# Substitutions in a minibinder against an Hpt domain-containing protein

The target is an Hpt domain-containing protein from an Actinomycetes bacterium.

Target sequence: MFIAQNKNATGGGDGAGPLENDLGPEVYRELLTDFLSHLTSQLAAIKDAAATGDVPAARRMAHQIKGTALSFGAVHLDELADRLLRLDPDEGELLRLCAGDVEEEVGQLQAD

Starting minibinder: MDRERREIFEEFERKARERGLGEGELFYARLILKVLLRRIPRENLERFRDYAEESLEEEDETFRELFENPEYLPEVLRRFLRRMERRYGR

This is the structural model for those sequences.
């Protein structure tokens, strides 16, 4: 089953099955490092959006994080991205709270 | 990665930036190139360098599509791996 034919399928998300199985643990770990480094830049953008109450900017970044998170099995990060995607433009307080949750999750992923 | 593979990687990244790929698209281009370089045997690296300069840079729209649809990454990566297997036997 390929993701392109079934956009609602999350078959590769949990446990990083497709990428790790195809690549082996050494190459996958190198790609995971690149992913986590990229997340640092994306987190900074979300925090900037939270500081200014810019919900549309946060939603744009959440869209990109969500797709990538599933490829690397980061299920909780994907759930947090979904929360950001559901924000209305006047929910700046919720944006600040969710940005904090994203920061904590990114820190946890980097520690692992 | 050895020095020769690193030189191919760095030159590709430099040229992709010159062509106007943004950092979002470059993230995916770098991921894919890294996997390919680790699988190409040393005796085929010069041929791969030619491929990267002549054919892989024509994949900018693939990298843009990945940036817009990151869930396609496993399928796209498998496609490149099969292409490398056909060209270089690994």
């Amino acid at each position: 089953m390929f993701i392109a034919q079934n956009k609602n399928a999350t078959g590769g998300g949990d446990g990083a099955g497709p990428l790790e199985n195809d690549l082996g643990p050494e190459v996958y770990r190198e790609l995971l490092t690149d992913f986590l480094s990229h997340l640092t830049s994306q987190l900074a953008a979300i925090k900037d959006a939270a500081a200014t109450g810019d919900v549309p900017a946060a939603r744009r970044m959440a869209h990109q994080i969500k797709g990538t998170a599933l490829s690397f099995g980061a299920v909780h990060l994907d759930e947090l991205a979904d929360r950001l995607l559901r924000l209305d433009p006047d929910e700046g307080e919720l944006l600040r709270l969710c940005a904090g949750d994203v920061e904590e999750e990114v820190g946890q992923l980097q520690a692992d | 990665m050895d020095r020769e593979r690193r030189e191919i990687f760095e030159e590709f990244e430099r040229k992709a930036r010159e062509r106007g790929l943004g950092e979002g698209e470059l993230f995916y281009a770098r991921l894919i190139l890294k996997v390919l370089l680790r699988r190409i045997p040393r005796e085929n690296l010069e041929r791969f360098r030619d491929y990267a300069e002549e054919s892989l840079e024509e994949e900018d729209e693939t990298f843009r599509e990945l940036f817009e649809n990151p869930e396609y990454l496993p399928e796209v990566l498998r496609r490149f791996l099969r292409r490398m297997e056909r060209r270089y036997g690994r």

All structures here are models, so every effect on binding is a prediction, not a measurement.

## Trial 1: E23Q/P70E

The binder's Glu23 has no steady target contact, while its Pro70 rests against target Gly67. With both replaced, the variant is a poorer predicted binder than the starting design, which remains the current lead.

The model cannot place it confidently. A glycine lets a partner approach closely, so a charged glutamate may fit there less well than compact proline, though E23Q could also contribute.

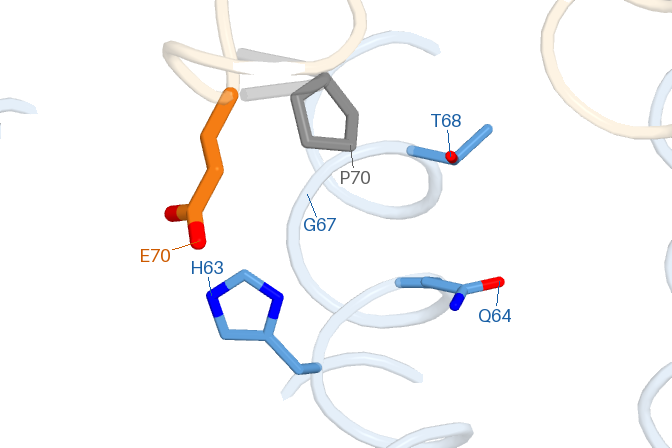
P70E overlaid on the earlier pose near target His63, Gln64, Gly67 and Thr68, with the old side chain gray, the new one orange and target residues blue. These views use one predicted model apiece and draw its polar contacts as dashes; the text goes by what most predictions agree on, which may be fewer bonds.

## Trial 2: L31R/E71N

Binder Leu31 packs against the target's own Leu31, and binder Glu71 grazes target Gly67. The pair underperforms in silico.

No reliable binding mode emerges. Pushing a charge into a leucine-to-leucine contact is the likelier problem, but the substitutions are not separated.

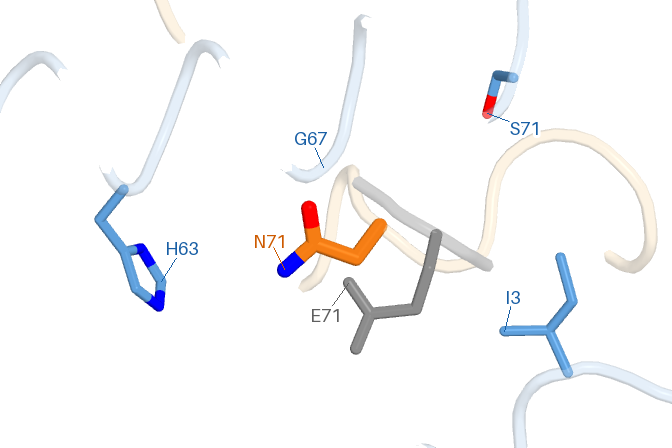
E71N overlaid on the earlier pose, with target Ile3, His63, Gly67 and Ser71.

## Trial 3: F27L/Y72F

Phe27, on the binder's second helix, lies against target Asp34, Phe35 and His38, while binder Tyr72 makes no lasting contact. This combination is predicted to be damaging.

Its placement becomes uncertain. Leucine stays hydrophobic but lacks the broad, flat ring that plausibly suits the target's aromatic side chains. An effect of Y72F cannot be excluded.

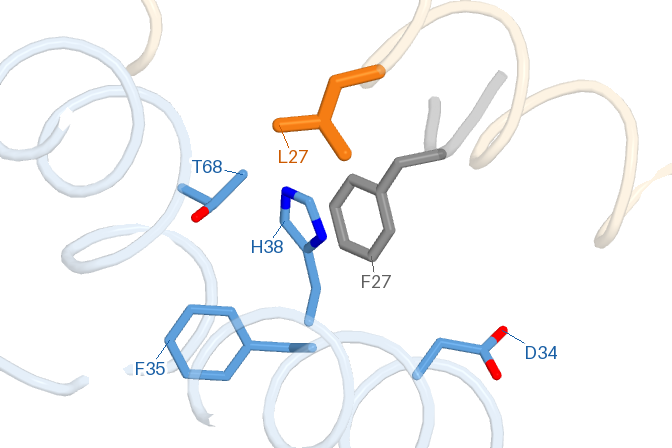
F27L beside target Asp34, Phe35, His38 and Thr68.

## Trial 4: Y28F/L77M

Binder Tyr28 hydrogen bonds to target Thr68, and binder Leu77 packs against target Leu23. The variant is a better predicted binder and becomes the current lead.

Phe28 only brushes Thr68, and Met77 lightly touches target Leu23 and Leu31. Elsewhere, binder Leu31 picks up target Asp34 and Pro70 picks up target Gln64, while binder Arg38 loses its salt bridge to target Glu26. The tyrosine's hydrogen bond appears dispensable. The gain may come from the helices settling differently, and neither substitution can claim it alone.

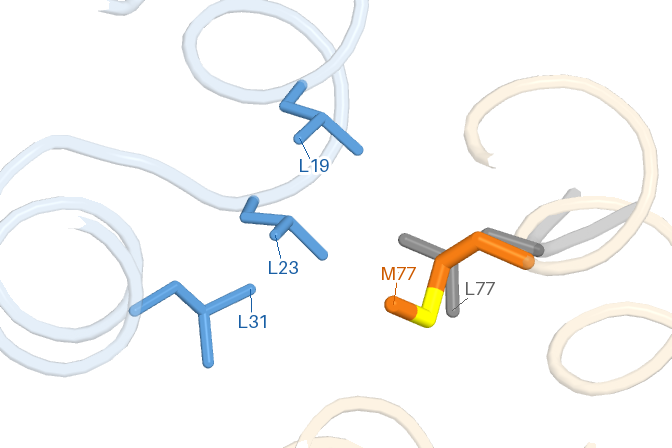
L77M near target Leu19, Leu23 and Leu31.

## Trial 5: E68D

Glu68, on the binder's third helix, makes only glancing contact with target His63. Shortening it is predicted to be tolerated, and the current lead stays.

Asp68 hydrogen bonds to His63 through its backbone. The charge is conserved, and the extra bond brings no evident benefit.

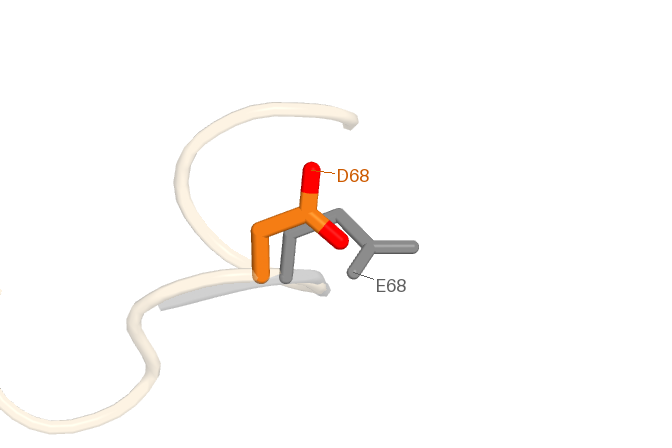
E68D, with no target residue close enough to draw.

## Trial 6: K34E/F67W

Binder Lys34 leans on target Glu30 and forms a salt bridge with target Asp34, while binder Phe67 packs against target Gln64. The result is a poorer predicted binder.

The complex no longer has a dependable geometry. A glutamate facing acidic residues should be repelled, although the bulkier tryptophan may share the blame.

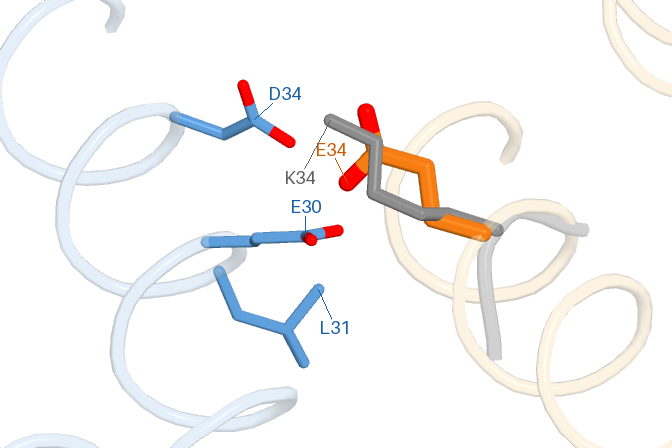
K34E overlaid on the earlier pose, facing target Glu30, Leu31 and Asp34.

## Trial 7: F27L/E68Q

Binder Phe27 still sits against target Asp34, Phe35 and His38, and binder Glu68 skims target His63. This variant underperforms heavily in silico.

It cannot be positioned with confidence. F27L has now fared badly with different partners, which points toward the missing ring without clearing E68Q.

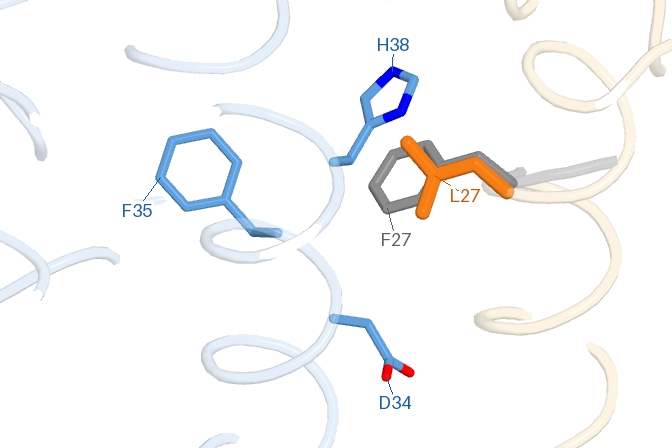
F27L overlaid on the earlier pose, with target Asp34, Phe35 and His38.

## Trial 8: F27H/F28V

These substitutions replace neighboring binder rings: Phe27 at target Asp34, Phe35 and His38, and Phe28 in light contact with target Thr68. Together they are predicted to be severely damaging.

No convincing pose remains. Histidine is smaller and more polar than phenylalanine, and valine is smaller and less suited to a helix, so both may erode packing here.

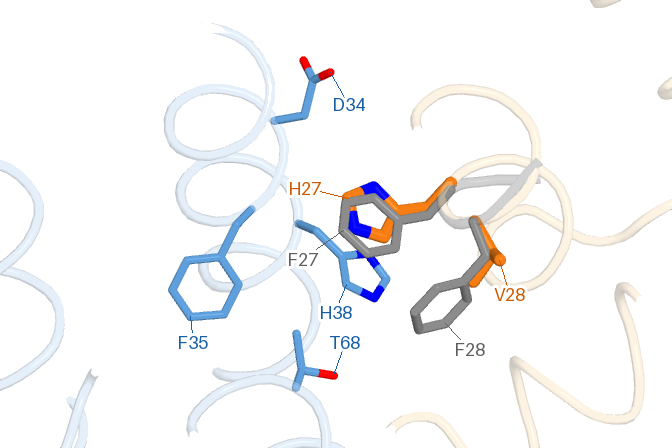
F27H/F28V overlaid on the earlier pose, with target Asp34, Phe35, His38 and Thr68.

## Trial 9: L73R

Leu73, on the binder's fourth helix, packs against target Leu19. Arginine here gives a far poorer predicted binder.

The model finds no secure placement, and this substitution alone is responsible. A long, charged side chain probably cannot be accommodated in this hydrophobic contact.

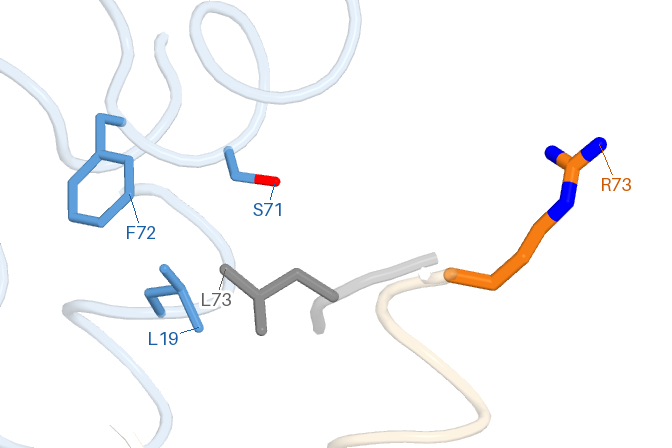
L73R overlaid on the earlier pose, near target Leu19, Ser71 and Phe72.

## Trial 10: R38H/R39A

Binder Arg38 forms a salt bridge with target Glu30, and binder Arg39 hydrogen bonds to the backbone of target Asp22. Replacing both is predicted to be advantageous, making this the current lead.

His38 now packs against target Val27 and Glu30 and hydrogen bonds to the latter, while Ala39 has no steady contact. A compact ring offering both packing and a polar bond may serve better than a flexible arginine, though the gain belongs to the pair.

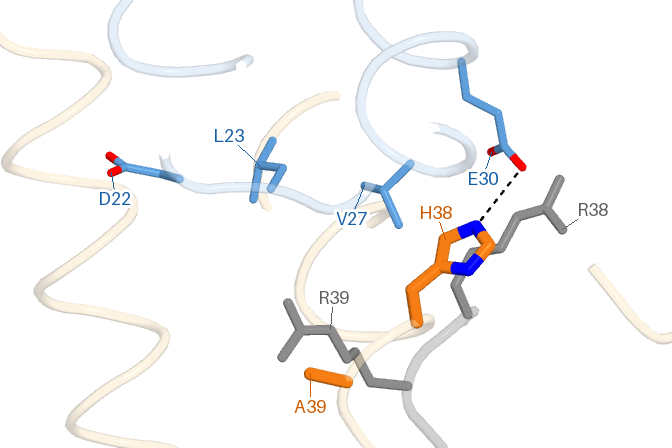
R38H/R39A with target Asp22, Leu23, Val27 and Glu30.

## Trial 11: E68V/E71M

In the current lead, the backbone of binder Glu68 hydrogen bonds to target His63, and that of binder Glu71 to the backbone of target Gly67. The variant underperforms by a wide margin in silico.

Its pose is unreliable. Backbone bonds need no particular side chain, so the contacts do not directly explain this. Valine may disturb the local helix, or the lost charges may matter.

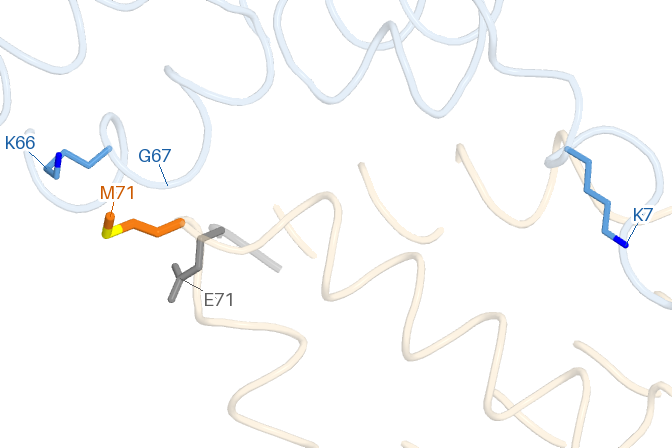
E71M near target Lys7, Lys66 and Gly67.

## Trial 12: F12L

Phe12, on the binder's first helix, has no steady contact with the target. The leucine variant outperforms the current lead in silico and replaces it.

Leu12 stays off the interface too. However, binder Phe28 now packs against target Thr68, binder Leu31 reaches target Phe72, and the backbone of binder Met1 hydrogen bonds to target Glu30. The effect is presumably indirect, perhaps through repacking within the binder.

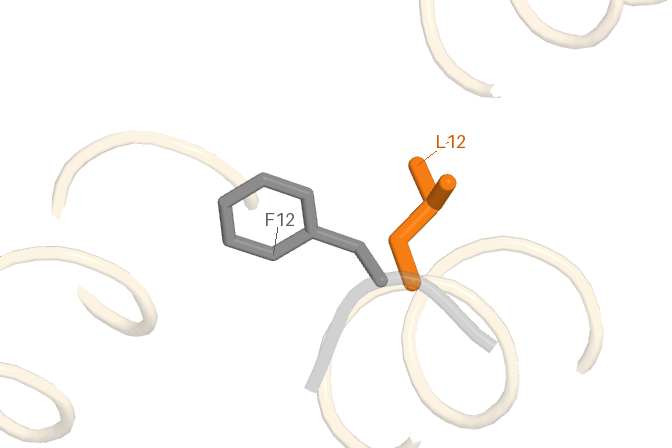
F12L, with no target residue within drawing range.

## Trial 13: F67R/P74V

Binder Phe67 packs against target Gln64 and bonds to it through its backbone, while binder Pro74 touches target Pro18, Leu19 and Ser71. The pair is predicted to be tolerated and is not carried forward.

Arg67 only grazes Gln64, and Val74 keeps Pro18 and Leu19. Binder Met77 gains target Leu19, Asp22 and Leu23 as binder Leu73 loses Leu19, so gains and losses may cancel.

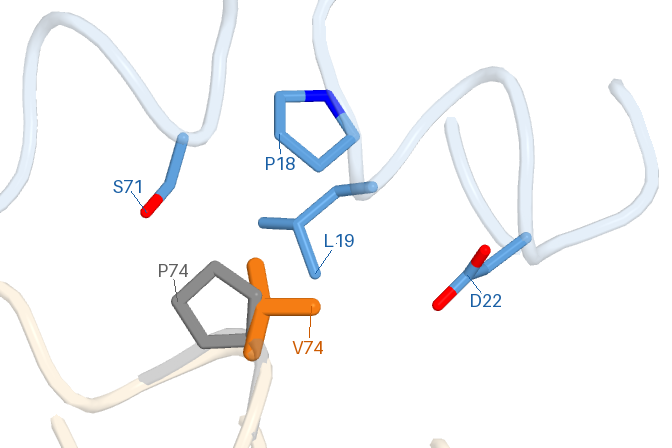
P74V with target Pro18, Leu19, Asp22 and Ser71.

## Trial 14: R30L/E71K

Binder Arg30 lightly touches target Asp34, as binder Glu71 does target Gly67. This variant is a poorer predicted binder.

Leu30 has no steady contact, Lys71 still skims Gly67, and binder Met1 loses its bond to target Glu30. Extra packing by binder Lys34 and Arg78 does not compensate. Removing a positive charge near Asp34 or reversing the charge at position 71 could be responsible.

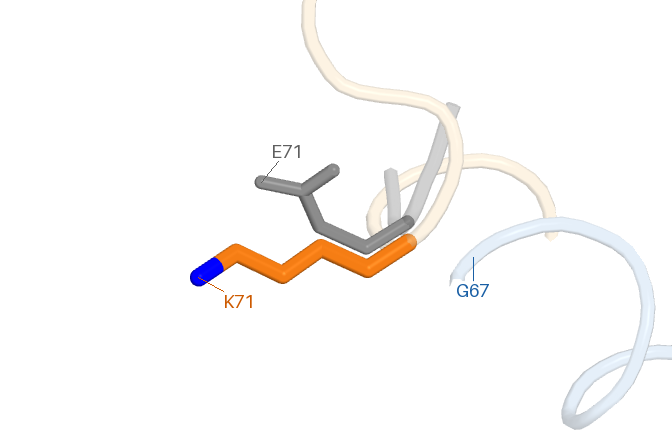
E71K beside target Gly67.

## Trial 15: Y51H

Tyr51, on the binder's third helix, does not steadily engage the target. Histidine performs about equally in silico, so the current lead keeps tyrosine.

His51 also stays clear of the target, consistent with a position that matters little to the interface.

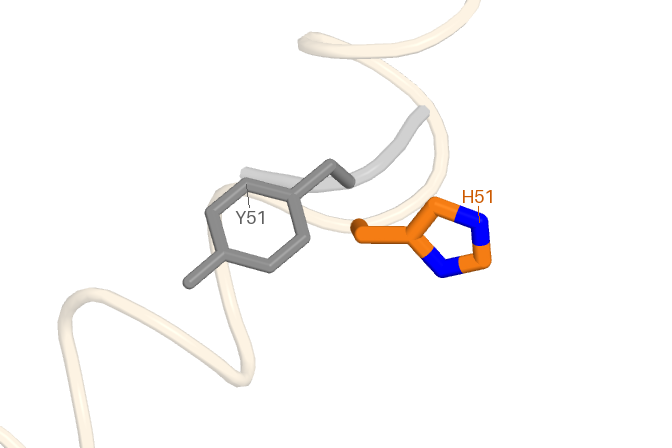
Y51H, with no target residue near enough to show.

## Trial 16: F27R/L31E

Binder Phe27 covers target Asp34, Phe35 and His38, while binder Leu31 meets target Leu31, Asp34 and Phe72. Charging both positions is predicted to be highly damaging.

No trustworthy arrangement is found. Burying charges on this largely hydrophobic patch is probably costly, and Glu31 would also face the acidic target Asp34.

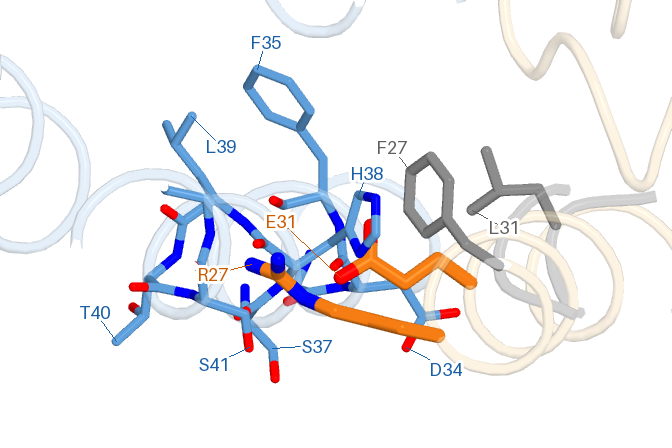
F27R/L31E overlaid on the earlier pose, with target residues including Asp34, Phe35, His38 and Gln42.

## Trial 17: F27M

Here binder Phe27, with its contacts to target Asp34, Phe35 and His38, is changed alone. Methionine makes a much poorer predicted binder.

The pose again becomes uncertain. Since a similarly sized hydrophobic side chain cannot stand in, the ring's shape and rigidity probably matter. That fits the leucine, histidine and arginine variants too.

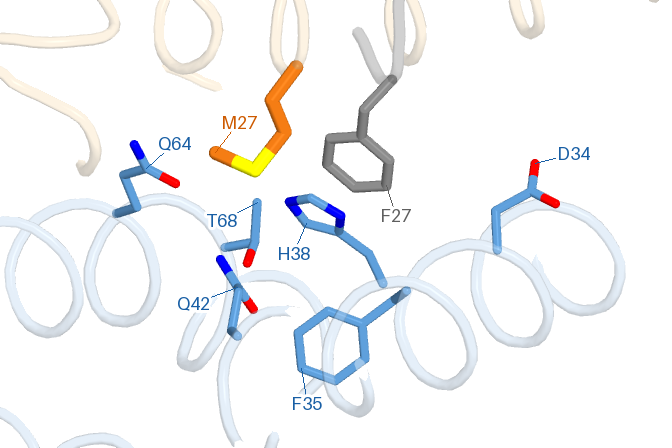
F27M with target Asp34, Phe35, His38, Gln42, Gln64 and Thr68.

## Trial 18: E85R

Glu85, late in the binder's fourth helix, just reaches target Phe2. The charge reversal underperforms in silico.

Arg85 has no steady contact. Binder Leu31 loses target Phe72 and binder His38 stops packing on target Glu30, while binder Lys34, Glu71 and Arg78 gain contacts. The interface seems to shift, but the contacts do not reveal why.

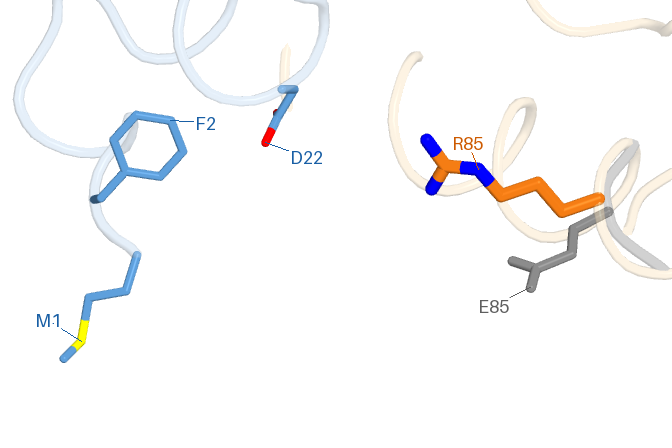
E85R near target Met1, Phe2 and Asp22.

## Trial 19: M1H/V35I

The backbone of binder Met1 hydrogen bonds to target Glu30, and binder Val35 nestles against target Leu23 and Leu31. The pair is predicted to be strongly damaging and is not kept.

His1 loses the bond, while Ile35 retains both leucines. Binder Lys34 and Met77 gain contacts, but binder Leu31 loses target Asp34 and Pro74 loses target Ser71. Isoleucine's extra carbon may nudge the helices out of place, though M1H could matter as much.

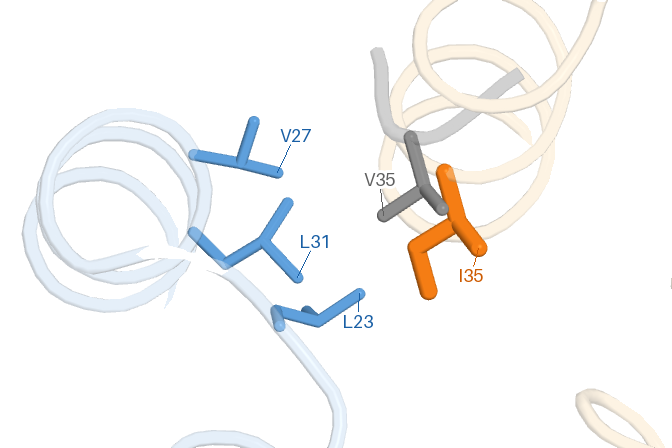
V35I against target Leu23, Val27 and Leu31.

## The final design

The best design comes from trial 12 and carries F12L/Y28F/R38H/R39A/L77M. It is a far better predicted binder than the start, with a confidently modeled interface.

Final sequence: MDRERREIFEELERKARERGLGEGELFFARLILKVLLHAIPRENLERFRDYAEESLEEEDETFRELFENPEYLPEVMRRFLRRMERRYGR

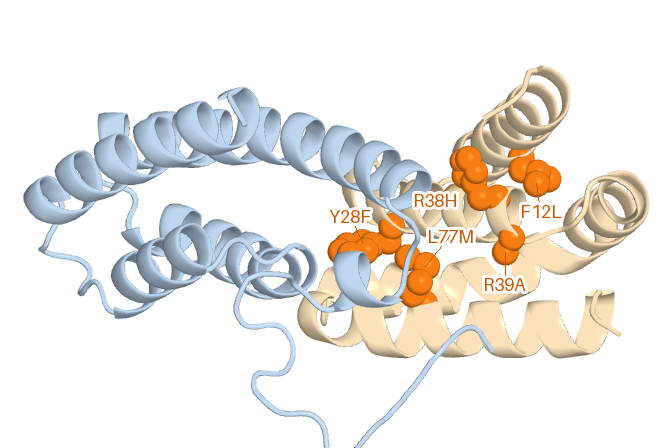
The final complex, with the target pale blue, the binder pale orange and the side chains that differ from the start as orange spheres.

## What this target wants from a binder

The predictions favor hydrophobic packing from the binder's second and fourth helices. The clearest preferences are Phe27 against target Asp34, Phe35 and His38, and Leu73 against target Leu19. Around them, the best design places Phe28 on target Thr68, Leu31 on target Leu31 and Phe72, and Val35 on target Leu23 and Leu31. Compact prolines at binder positions 70 and 74 fit near target Gly67 and Pro18, and Leu81 meets target Phe2.

For the target's acidic residues, the models favor complementary partners: binder Lys34 for Asp34, Arg78 for Asp22, and His38 for Glu30. Binder positions 67 and 74 allow some variation, at least together, and position 12 shows that a smaller side chain away from the interface can help.

The predictions argue against replacing binder Phe27, putting a charge at position 73, or reversing Glu85. Charges at position 31, an acid at 34, a larger residue at 35 and changes to Glu71 also look risky, although that evidence comes only from paired substitutions.